Researcher: How does an antibody grip a surface where exposed aromatic rings lie among charged side chains and open backbone groups? That is the problem at this site on Mb1300c from Mycobacterium bovis.

The target is: ADVYGAIAYSGNGSWGRSWDYPTRAAAEATAVKSCGYSDCKVLTSFTACGAVAANDRAYQGGVGPTLAAAMKDALTKLGGGYIDTWACN

The starting Fv is: VH: EVQLVQSGAEVKKPGSSVKVSCKASGGTSNDKASSWVRQAPGQGLEWMGGISLDIDKANYAQKFQGRVTITADESTSTAYMELSSLRSEDTAVYYCARGKSIANGILSWGQGTLVTVSS VL: NFMLTQPHSVSESPGKTVTISCTRSSGSIGDSAVYWYQQRPGSAPTTVIYRNTKRPSGVPDRFSGSIDSSSNSASLTISGLKTEDEADYYCQSGDHLQEIWVFGGGTKLTVL

Folding the sequences together gives this model.
């Protein structure tokens, strides 16, 4: 069966993650709860790996079949920056 | 904002083990990494390992693999580092630290725990 | 694994500006956030720069951090030097894939 994970962020940089959940909705809800603020939102939800890239102004999620791929996806979408957090199932 | 308070200094004999505690208080628990860094007299900072608190997964520096165990007890907000088979070169100040994730850096430092290994 | 190389020591006069470099030996300095720690004699380290450029509350704005991709390095710059800035400074970065941290060797700043 497929498993799901997610990473959520607040604008203040607080974050949460989830992995190995049976549904995407459960994975996303868990990540938001773990993030712990009312403005927390999901930046990536994934079936293998997800990552979040950051710079001085923004956070950007990415996904991939491997951690390296998820990191590259996040950095490409952000247009640079550095990897801030990640999770894999 | 997070305060980290470590257990007191210890004097140990070679071959024994030491377990240092680090209790977190204050602030929020959005920092997911608890890490341990030591500093021998007159030397620089040396990372020993850390634990990702939210997934209960520890990672260790190769130098300490097999001698160090890092754990956490979320119910007491306390992390532990146990170093076994102590040698005189393990004499150092041991710091606990907290940060956003294990691959990020440190935002909060404990006060340090001196461990002296002498016969 | 990569190394972070810092000068062993730097010195400068009060009121002047000093820059401490931190050069990464392999891979890109930009792949992971760089942190800077200050350690005064006899004290625990404190964080003066996190995530490349940011200052924790209470750290004066005369401390700044930067990244230079072309030299594969990070820098800590302290302007308006004060005698209380005399300390050891360490850079730190990490490798997300290997899940390890790497500290620079440290730089002793002397304020003459």
């Amino acid at each position: 069966a497929d498993v799901y994970g997610a990473i959520a962020y607040s604008g203040n940089g607080s974050w949460g993650r989830s992995w190995d959940y049976p549904t995407r909705a459960a994975a996303e809800a868990t990540a938001v709860k773990s993030c712990g603020y009312s403005d927390c939102k999901v930046l990536t939800s994934f079936t293998a790996c997800g990552a979040v890239a950051a710079n001085d102004r923004a956070y950007q999620g990415g996904v991939g079949p491997t951690l390296a791929a998820a990191m590259k996806d996040a950095l490409t979408k952000l247009g640079g920056g550095y990897i801030d957090t990640w999770a894999c199932n | 904002e997070v305060q980290l308070v470590q257990s007191g200094a210890e004097v140990k004999k070679p071959g024994s083990s030491v377990k240092v505690s680090c209790k977190a208080s204050g602030g929020t628990s959005n920092d997911k990494a608890s890490s341990w860094v030591r500093q021998a007299p007159g030397q620089g900072l040396e990372w020993m390992g850390g634990i990702s608190l939210d997934i209960d997964k520890a990672n260790y520096a190769q130098k300490f693999q097999g001698r160090v165990t890092i754990t956490a007890d979320e119910s007491t907000s306390t992390a532990y580092m146990e170093l076994s088979s102590l040698r005189s070169e393990d004499t150092a100040v041991y710091y606990c630290a907290r940060g956003k994730s294990i691959a990020n850096g440190i935002l909060s430092w404990g006060q340090g725990t001196l461990v002296t290994v002498s016969s | 694994n990569f190394m972070l190389t810092q000068p062993h020591s730097v010195s400068e006069s009060p009121g002047k500006t000093v820059t401490i470099s931190c050069t990464r030996s392999s891979g890109s300095i930009g792949d992971s956030a760089v942190y800077w720690y200050q350690q005064r004699p006899g004290s625990a380290p404190t964080t003066v720069i996190y995530r490349n450029t940011k200052r924790p509350s209470g750290v004066p704005d005369r401390f700044s951090g930067s990244i230079d991709s072309s030299s594969n390095s990070a820098s800590l710059t302290i302007s308006g030097l004060k005698t209380e800035d005399e300390a050891d400074y360490y850079c730190q970065s990490g490798d997300h894939l290997q899940e390890i941290w790497v500290f620079g060797g440290g730089t002793k700043l002397t304020v003459l």

Modeller: It has to cover the rings while giving the polar groups partners. Every structure and outcome here is a prediction, and none rests on a binding measurement. HC and LC mark the antibody's heavy and light chains, and residues without a chain label are the target's. Numbering is sequential along each chain.

Researcher: What does R to F at position 51 of LC do?

Modeller: The mutant ranks worse than the start, our baseline. This CDR-L2 arginine hydrogen-bonds to Y59 and Y82 and forms a salt bridge with D84. Phenylalanine only lies against Y82, so losing the polar partner for D84 may be the cost.

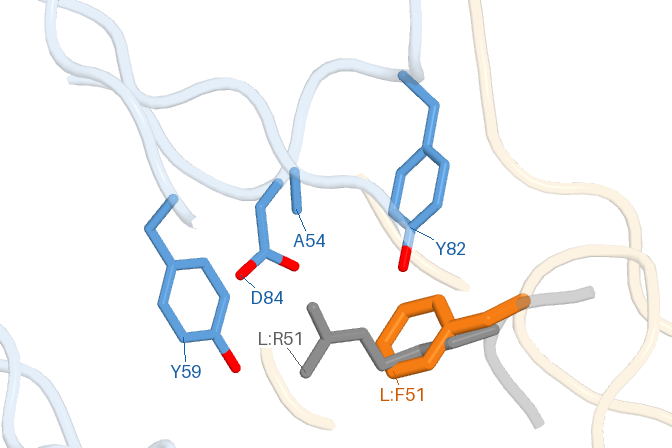
R to F at LC position 51 near A54, Y59, Y82 and D84, with the old side chain gray, the new one orange and target residues blue. These views use one predicted model apiece and draw its polar contacts as dashes; the discussion ignores those that don't recur across predictions.

Researcher: And A to L at LC position 33, in CDR-L1?

Modeller: That is a far poorer predicted binder. Both side chains rest on Y82, but HC K32 and HC K100 lose hydrogen bonds to W15. Leucine may shift how the whole Fv sits.

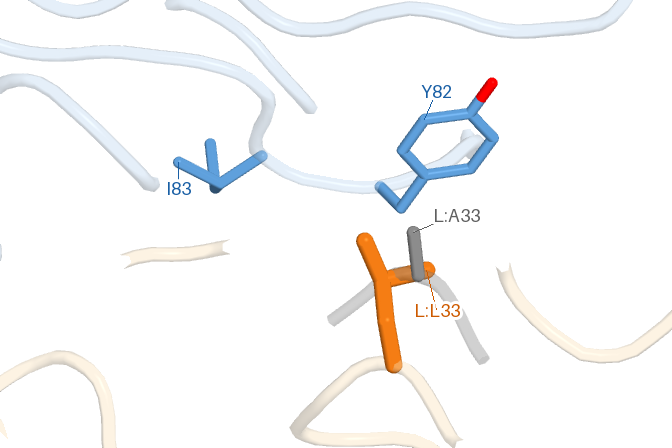
A to L at LC position 33, beside Y82 and I83.

Researcher: What about S to A at HC position 52, in CDR-H2?

Modeller: It ranks about the same, so the baseline stays. Either residue only grazes R17, which suggests the hydroxyl contributes little.

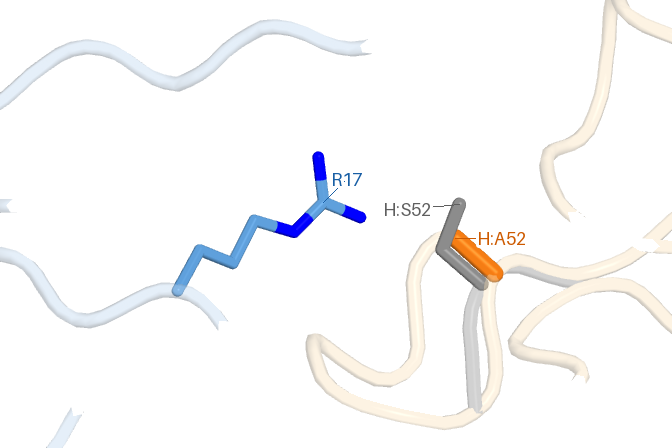
S to A at HC position 52, with R17.

Researcher: And S to W at that position?

Modeller: It ranks worse. Tryptophan reaches W15, R17 and W86, but HC I55 loses R17, and HC S101 loses both W15 and its hydrogen bond to the D84 backbone. The large ring seems to gain contacts at its neighbours' expense.

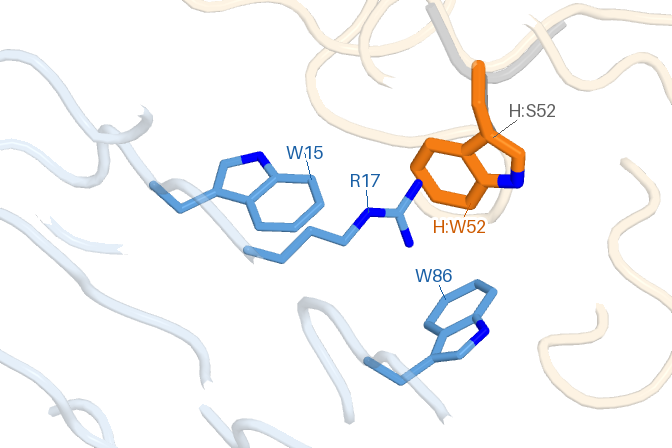
S to W at HC position 52, among W15, R17 and W86.

Researcher: How does I to L at HC position 55 fare with A to F at LC position 33?

Modeller: The pair ranks far worse. In the baseline, the CDR-H2 isoleucine covers R17 and W19, and the alanine meets Y82. The mutant cannot be placed reliably on the target, so neither replacement can be singled out.

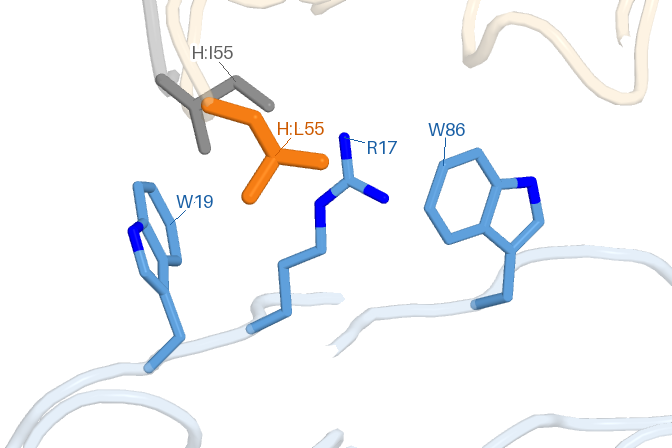
I to L at HC position 55, with R17, W19 and W86.

Researcher: What about S to A at position 52 with I to M at position 55, both in HC?

Modeller: This is a better predicted binder and becomes the baseline. Alanine still skims R17, and methionine meets R17 and W19 as isoleucine does. Since the alanine alone changes little, methionine probably matters, alone or in combination. Its flexible, unbranched chain may fit that surface more comfortably.

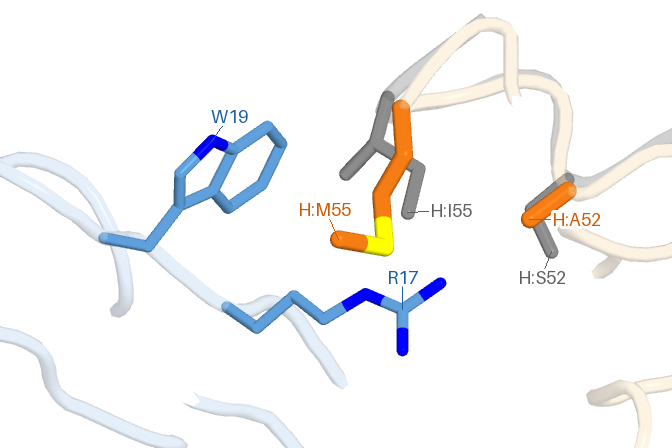
I to M at HC position 55 and S to A at HC position 52, with R17 and W19.

Researcher: And A to I at LC position 33?

Modeller: The ranking hardly moves, and alanine stays. Isoleucine keeps the Y82 contact, while light-chain contacts with Y59, A68 and I83 drop away. Size alone therefore cannot explain leucine's result on the earlier baseline.

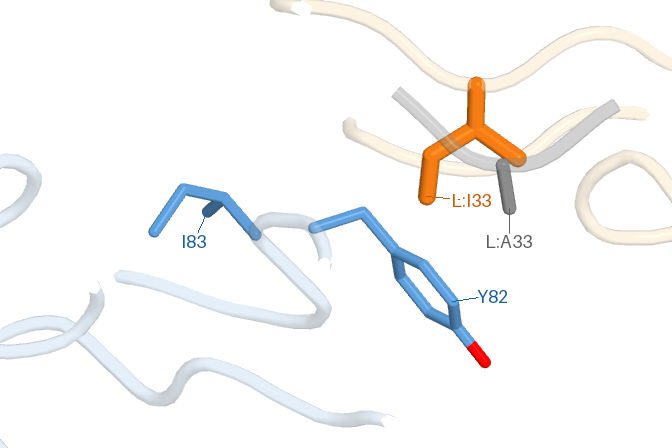
A to I at LC position 33, beside Y82 and I83.

Researcher: What does M to F at HC position 55 do?

Modeller: It gives a poorer predicted binder. Phenylalanine keeps W19 but loses R17, and hydrogen bonds from CDR-H3 to D84 disappear. A rigid ring may be unable to follow both target side chains as methionine does.

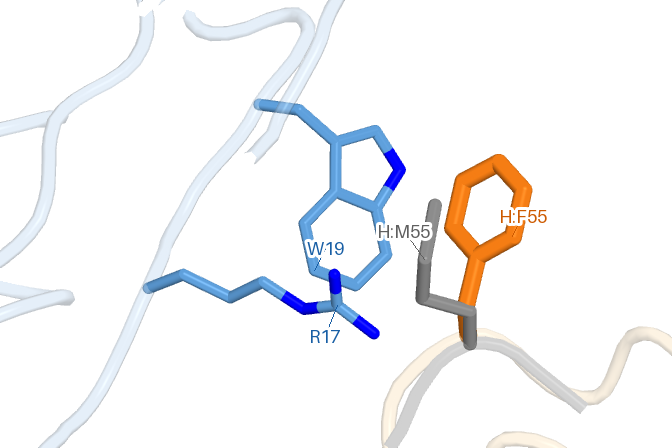
M to F at HC position 55, with R17 and W19.

Researcher: And K to N at LC position 54?

Modeller: It ranks level with the baseline and is not kept. This CDR-L2 lysine only brushes D56, and asparagine has no lasting target contact, so little seems to be at stake.

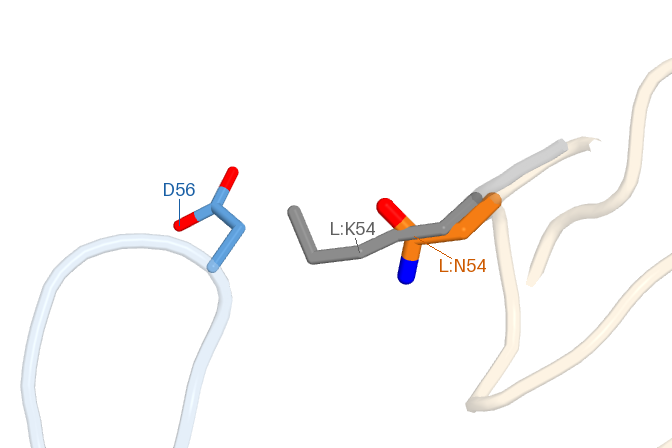
K to N at LC position 54, near D56.

Researcher: What about K to Q at HC position 100 with R to M at LC position 51?

Modeller: The mutant ranks worse. The CDR-H3 lysine lies against Y9 and W15, hydrogen-bonds to the G13 backbone and pairs with D84. Neutral glutamine scarcely reaches G13 and W15, while methionine gives up arginine's hydrogen bonds to Y59 and Y82. Either loss could be responsible.

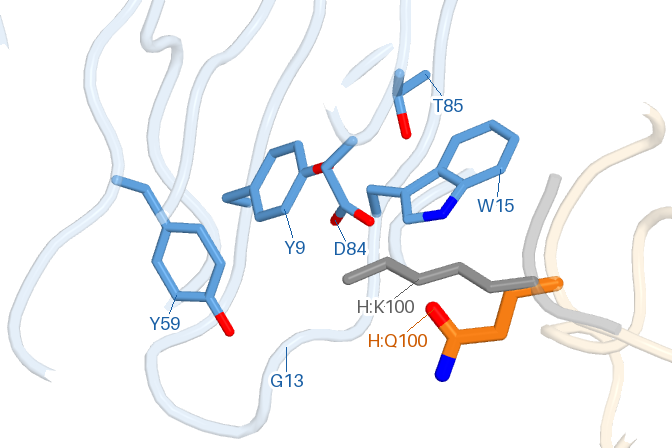
K to Q at HC position 100, with Y9, G13, W15 and D84.

Researcher: And D to Y at HC position 54?

Modeller: A far poorer predicted binder results. Tyrosine touches W15, R17 and W19 and hydrogen-bonds to R17, but aspartate's salt bridge to R17 is gone, and HC M55 loses that arginine too. The charge pair appears to be worth more than the added surface.

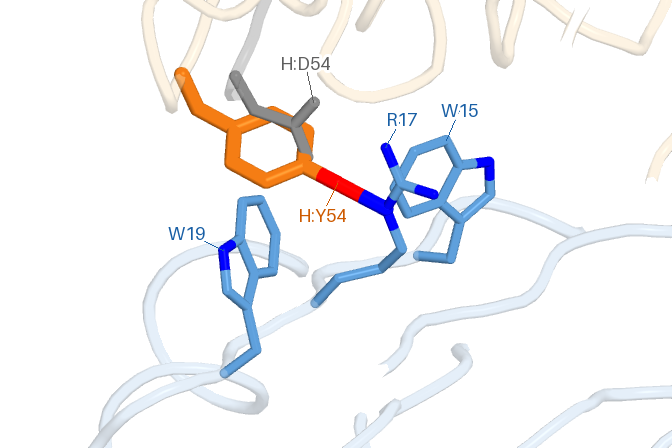
D to Y at HC position 54, among W15, R17 and W19.

Researcher: How does H to F at LC position 96, in CDR-L3, fare?

Modeller: It ranks much the same, so histidine stays. Both rings contact M71, I83 and W86. Phenylalanine adds L67, while LC L97 loses A68. This hydrophobic patch seems to accept either ring.

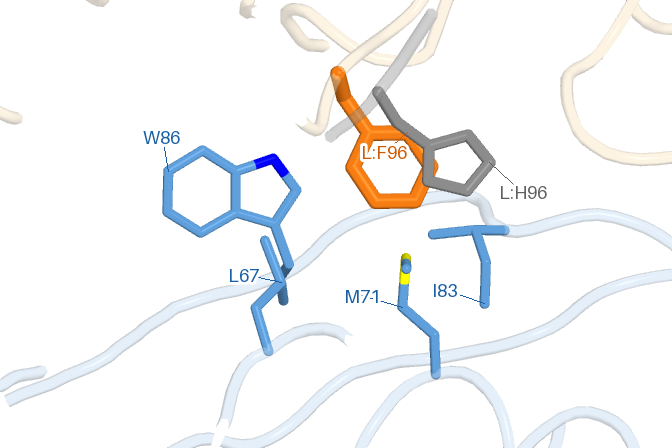
H to F at LC position 96, with L67, M71, I83 and W86.

Researcher: What about R to F at position 51 with L to I at position 97, both in LC?

Modeller: The rank is essentially unchanged, and neither is kept. Phenylalanine retains Y82 without arginine's hydrogen bonds, and isoleucine meets L67 and M71 instead of L67 and A68. Arginine lacks the D84 salt bridge in this baseline, which may make it cheaper to replace, though isoleucine could also compensate.

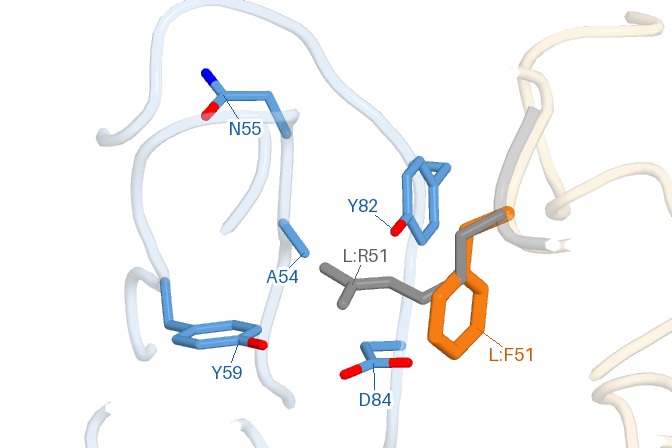
R to F at LC position 51, near Y59, Y82 and D84.

Researcher: And D to V at LC position 31?

Modeller: That ranks better and becomes the baseline. The CDR-L1 aspartate hardly engages Y82 and I83, whereas valine's backbone hydrogen-bonds to the I83 backbone. The branched side chain may favor a loop shape that allows this pairing. The gain comes despite lost hydrogen bonds from LC R51 to Y59 and Y82, and from HC N104 to D84.

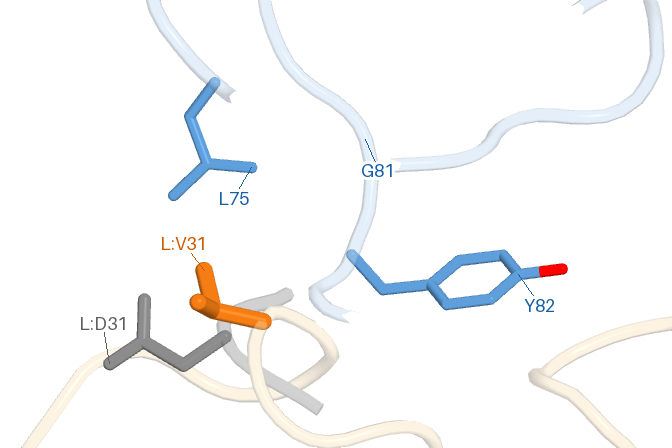
D to V at LC position 31, with L75, G81 and Y82.

Researcher: What does R to Y at LC position 51 do?

Modeller: It makes a slightly better predicted binder and is carried forward. In this baseline, arginine rests on Y82 and forms a salt bridge with D84. Tyrosine lies against both and hydrogen-bonds to D84, so its hydroxyl plausibly supplies the polar link that phenylalanine lacks.

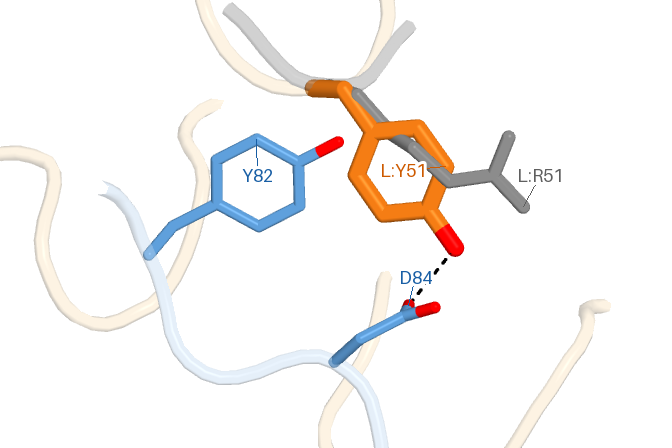
R to Y at LC position 51, beside Y82 and D84.

Researcher: And G to S at LC position 30?

Modeller: It ranks about equal, and glycine stays. Both residues sit at the fringe of G81 and Y82, and the contact shifts elsewhere bring no clear benefit.

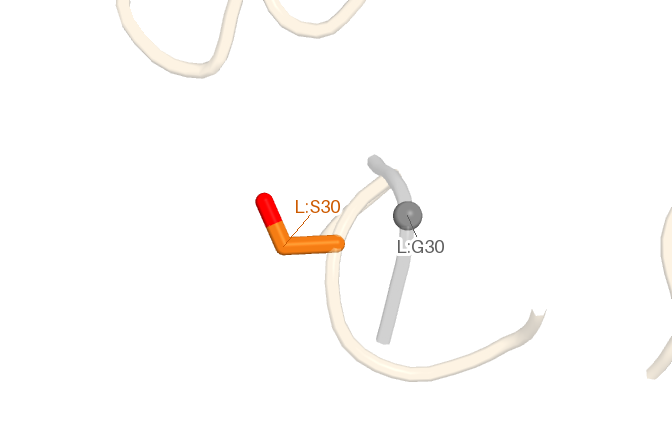
G to S at LC position 30, with no target residue close enough to draw.

Researcher: Which design ranks best overall?

Modeller: The one carrying HC A52, HC M55, LC V31 and LC Y51. It is a far better predicted binder than the start, with a confidently modelled interface.

Its sequence is: VH: EVQLVQSGAEVKKPGSSVKVSCKASGGTSNDKASSWVRQAPGQGLEWMGGIALDMDKANYAQKFQGRVTITADESTSTAYMELSSLRSEDTAVYYCARGKSIANGILSWGQGTLVTVSS VL: NFMLTQPHSVSESPGKTVTISCTRSSGSIGVSAVYWYQQRPGSAPTTVIYYNTKRPSGVPDRFSGSIDSSSNSASLTISGLKTEDEADYYCQSGDHLQEIWVFGGGTKLTVL

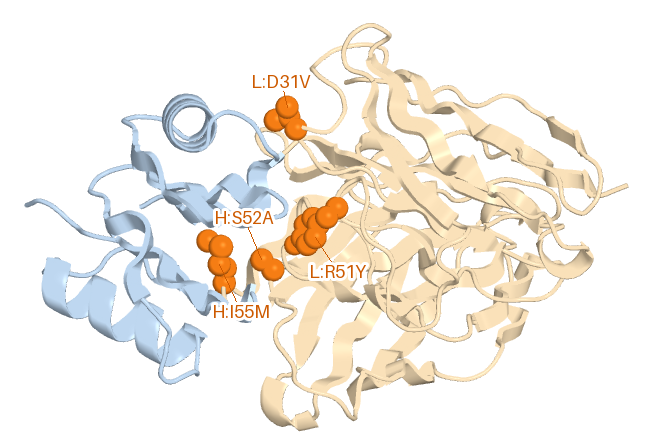
The final complex, with the target pale blue, the binder pale orange and side chains that differ from the start as orange spheres.

Researcher: So what does this target want from a binder?

Modeller: The predictions favor matched charges and close-fitting hydrophobic groups. HC D54 pairs with R17, while flexible HC M55 covers R17 and W19. HC K100 lies along Y9 and W15 and pairs with D84, which also takes a hydrogen bond from LC Y51 as that ring covers Y82. A ring at LC position 96 and an aliphatic residue at LC position 97 suit the patch around L67, M71 and W86.

The target's backbone carries part of the modelled interface too: W15 bonds to HC N30 and HC K32, D84 to HC S101 and HC N104, and I83 to LC V31.

The predictions favor keeping HC position 52 small, and alanine is sufficient at LC position 33, where isoleucine is tolerated but leucine fares badly. They disfavor stripping D84 of its polar partners or putting bulky aromatics at HC positions 52, 54 and 55, even when those rings touch more of the target.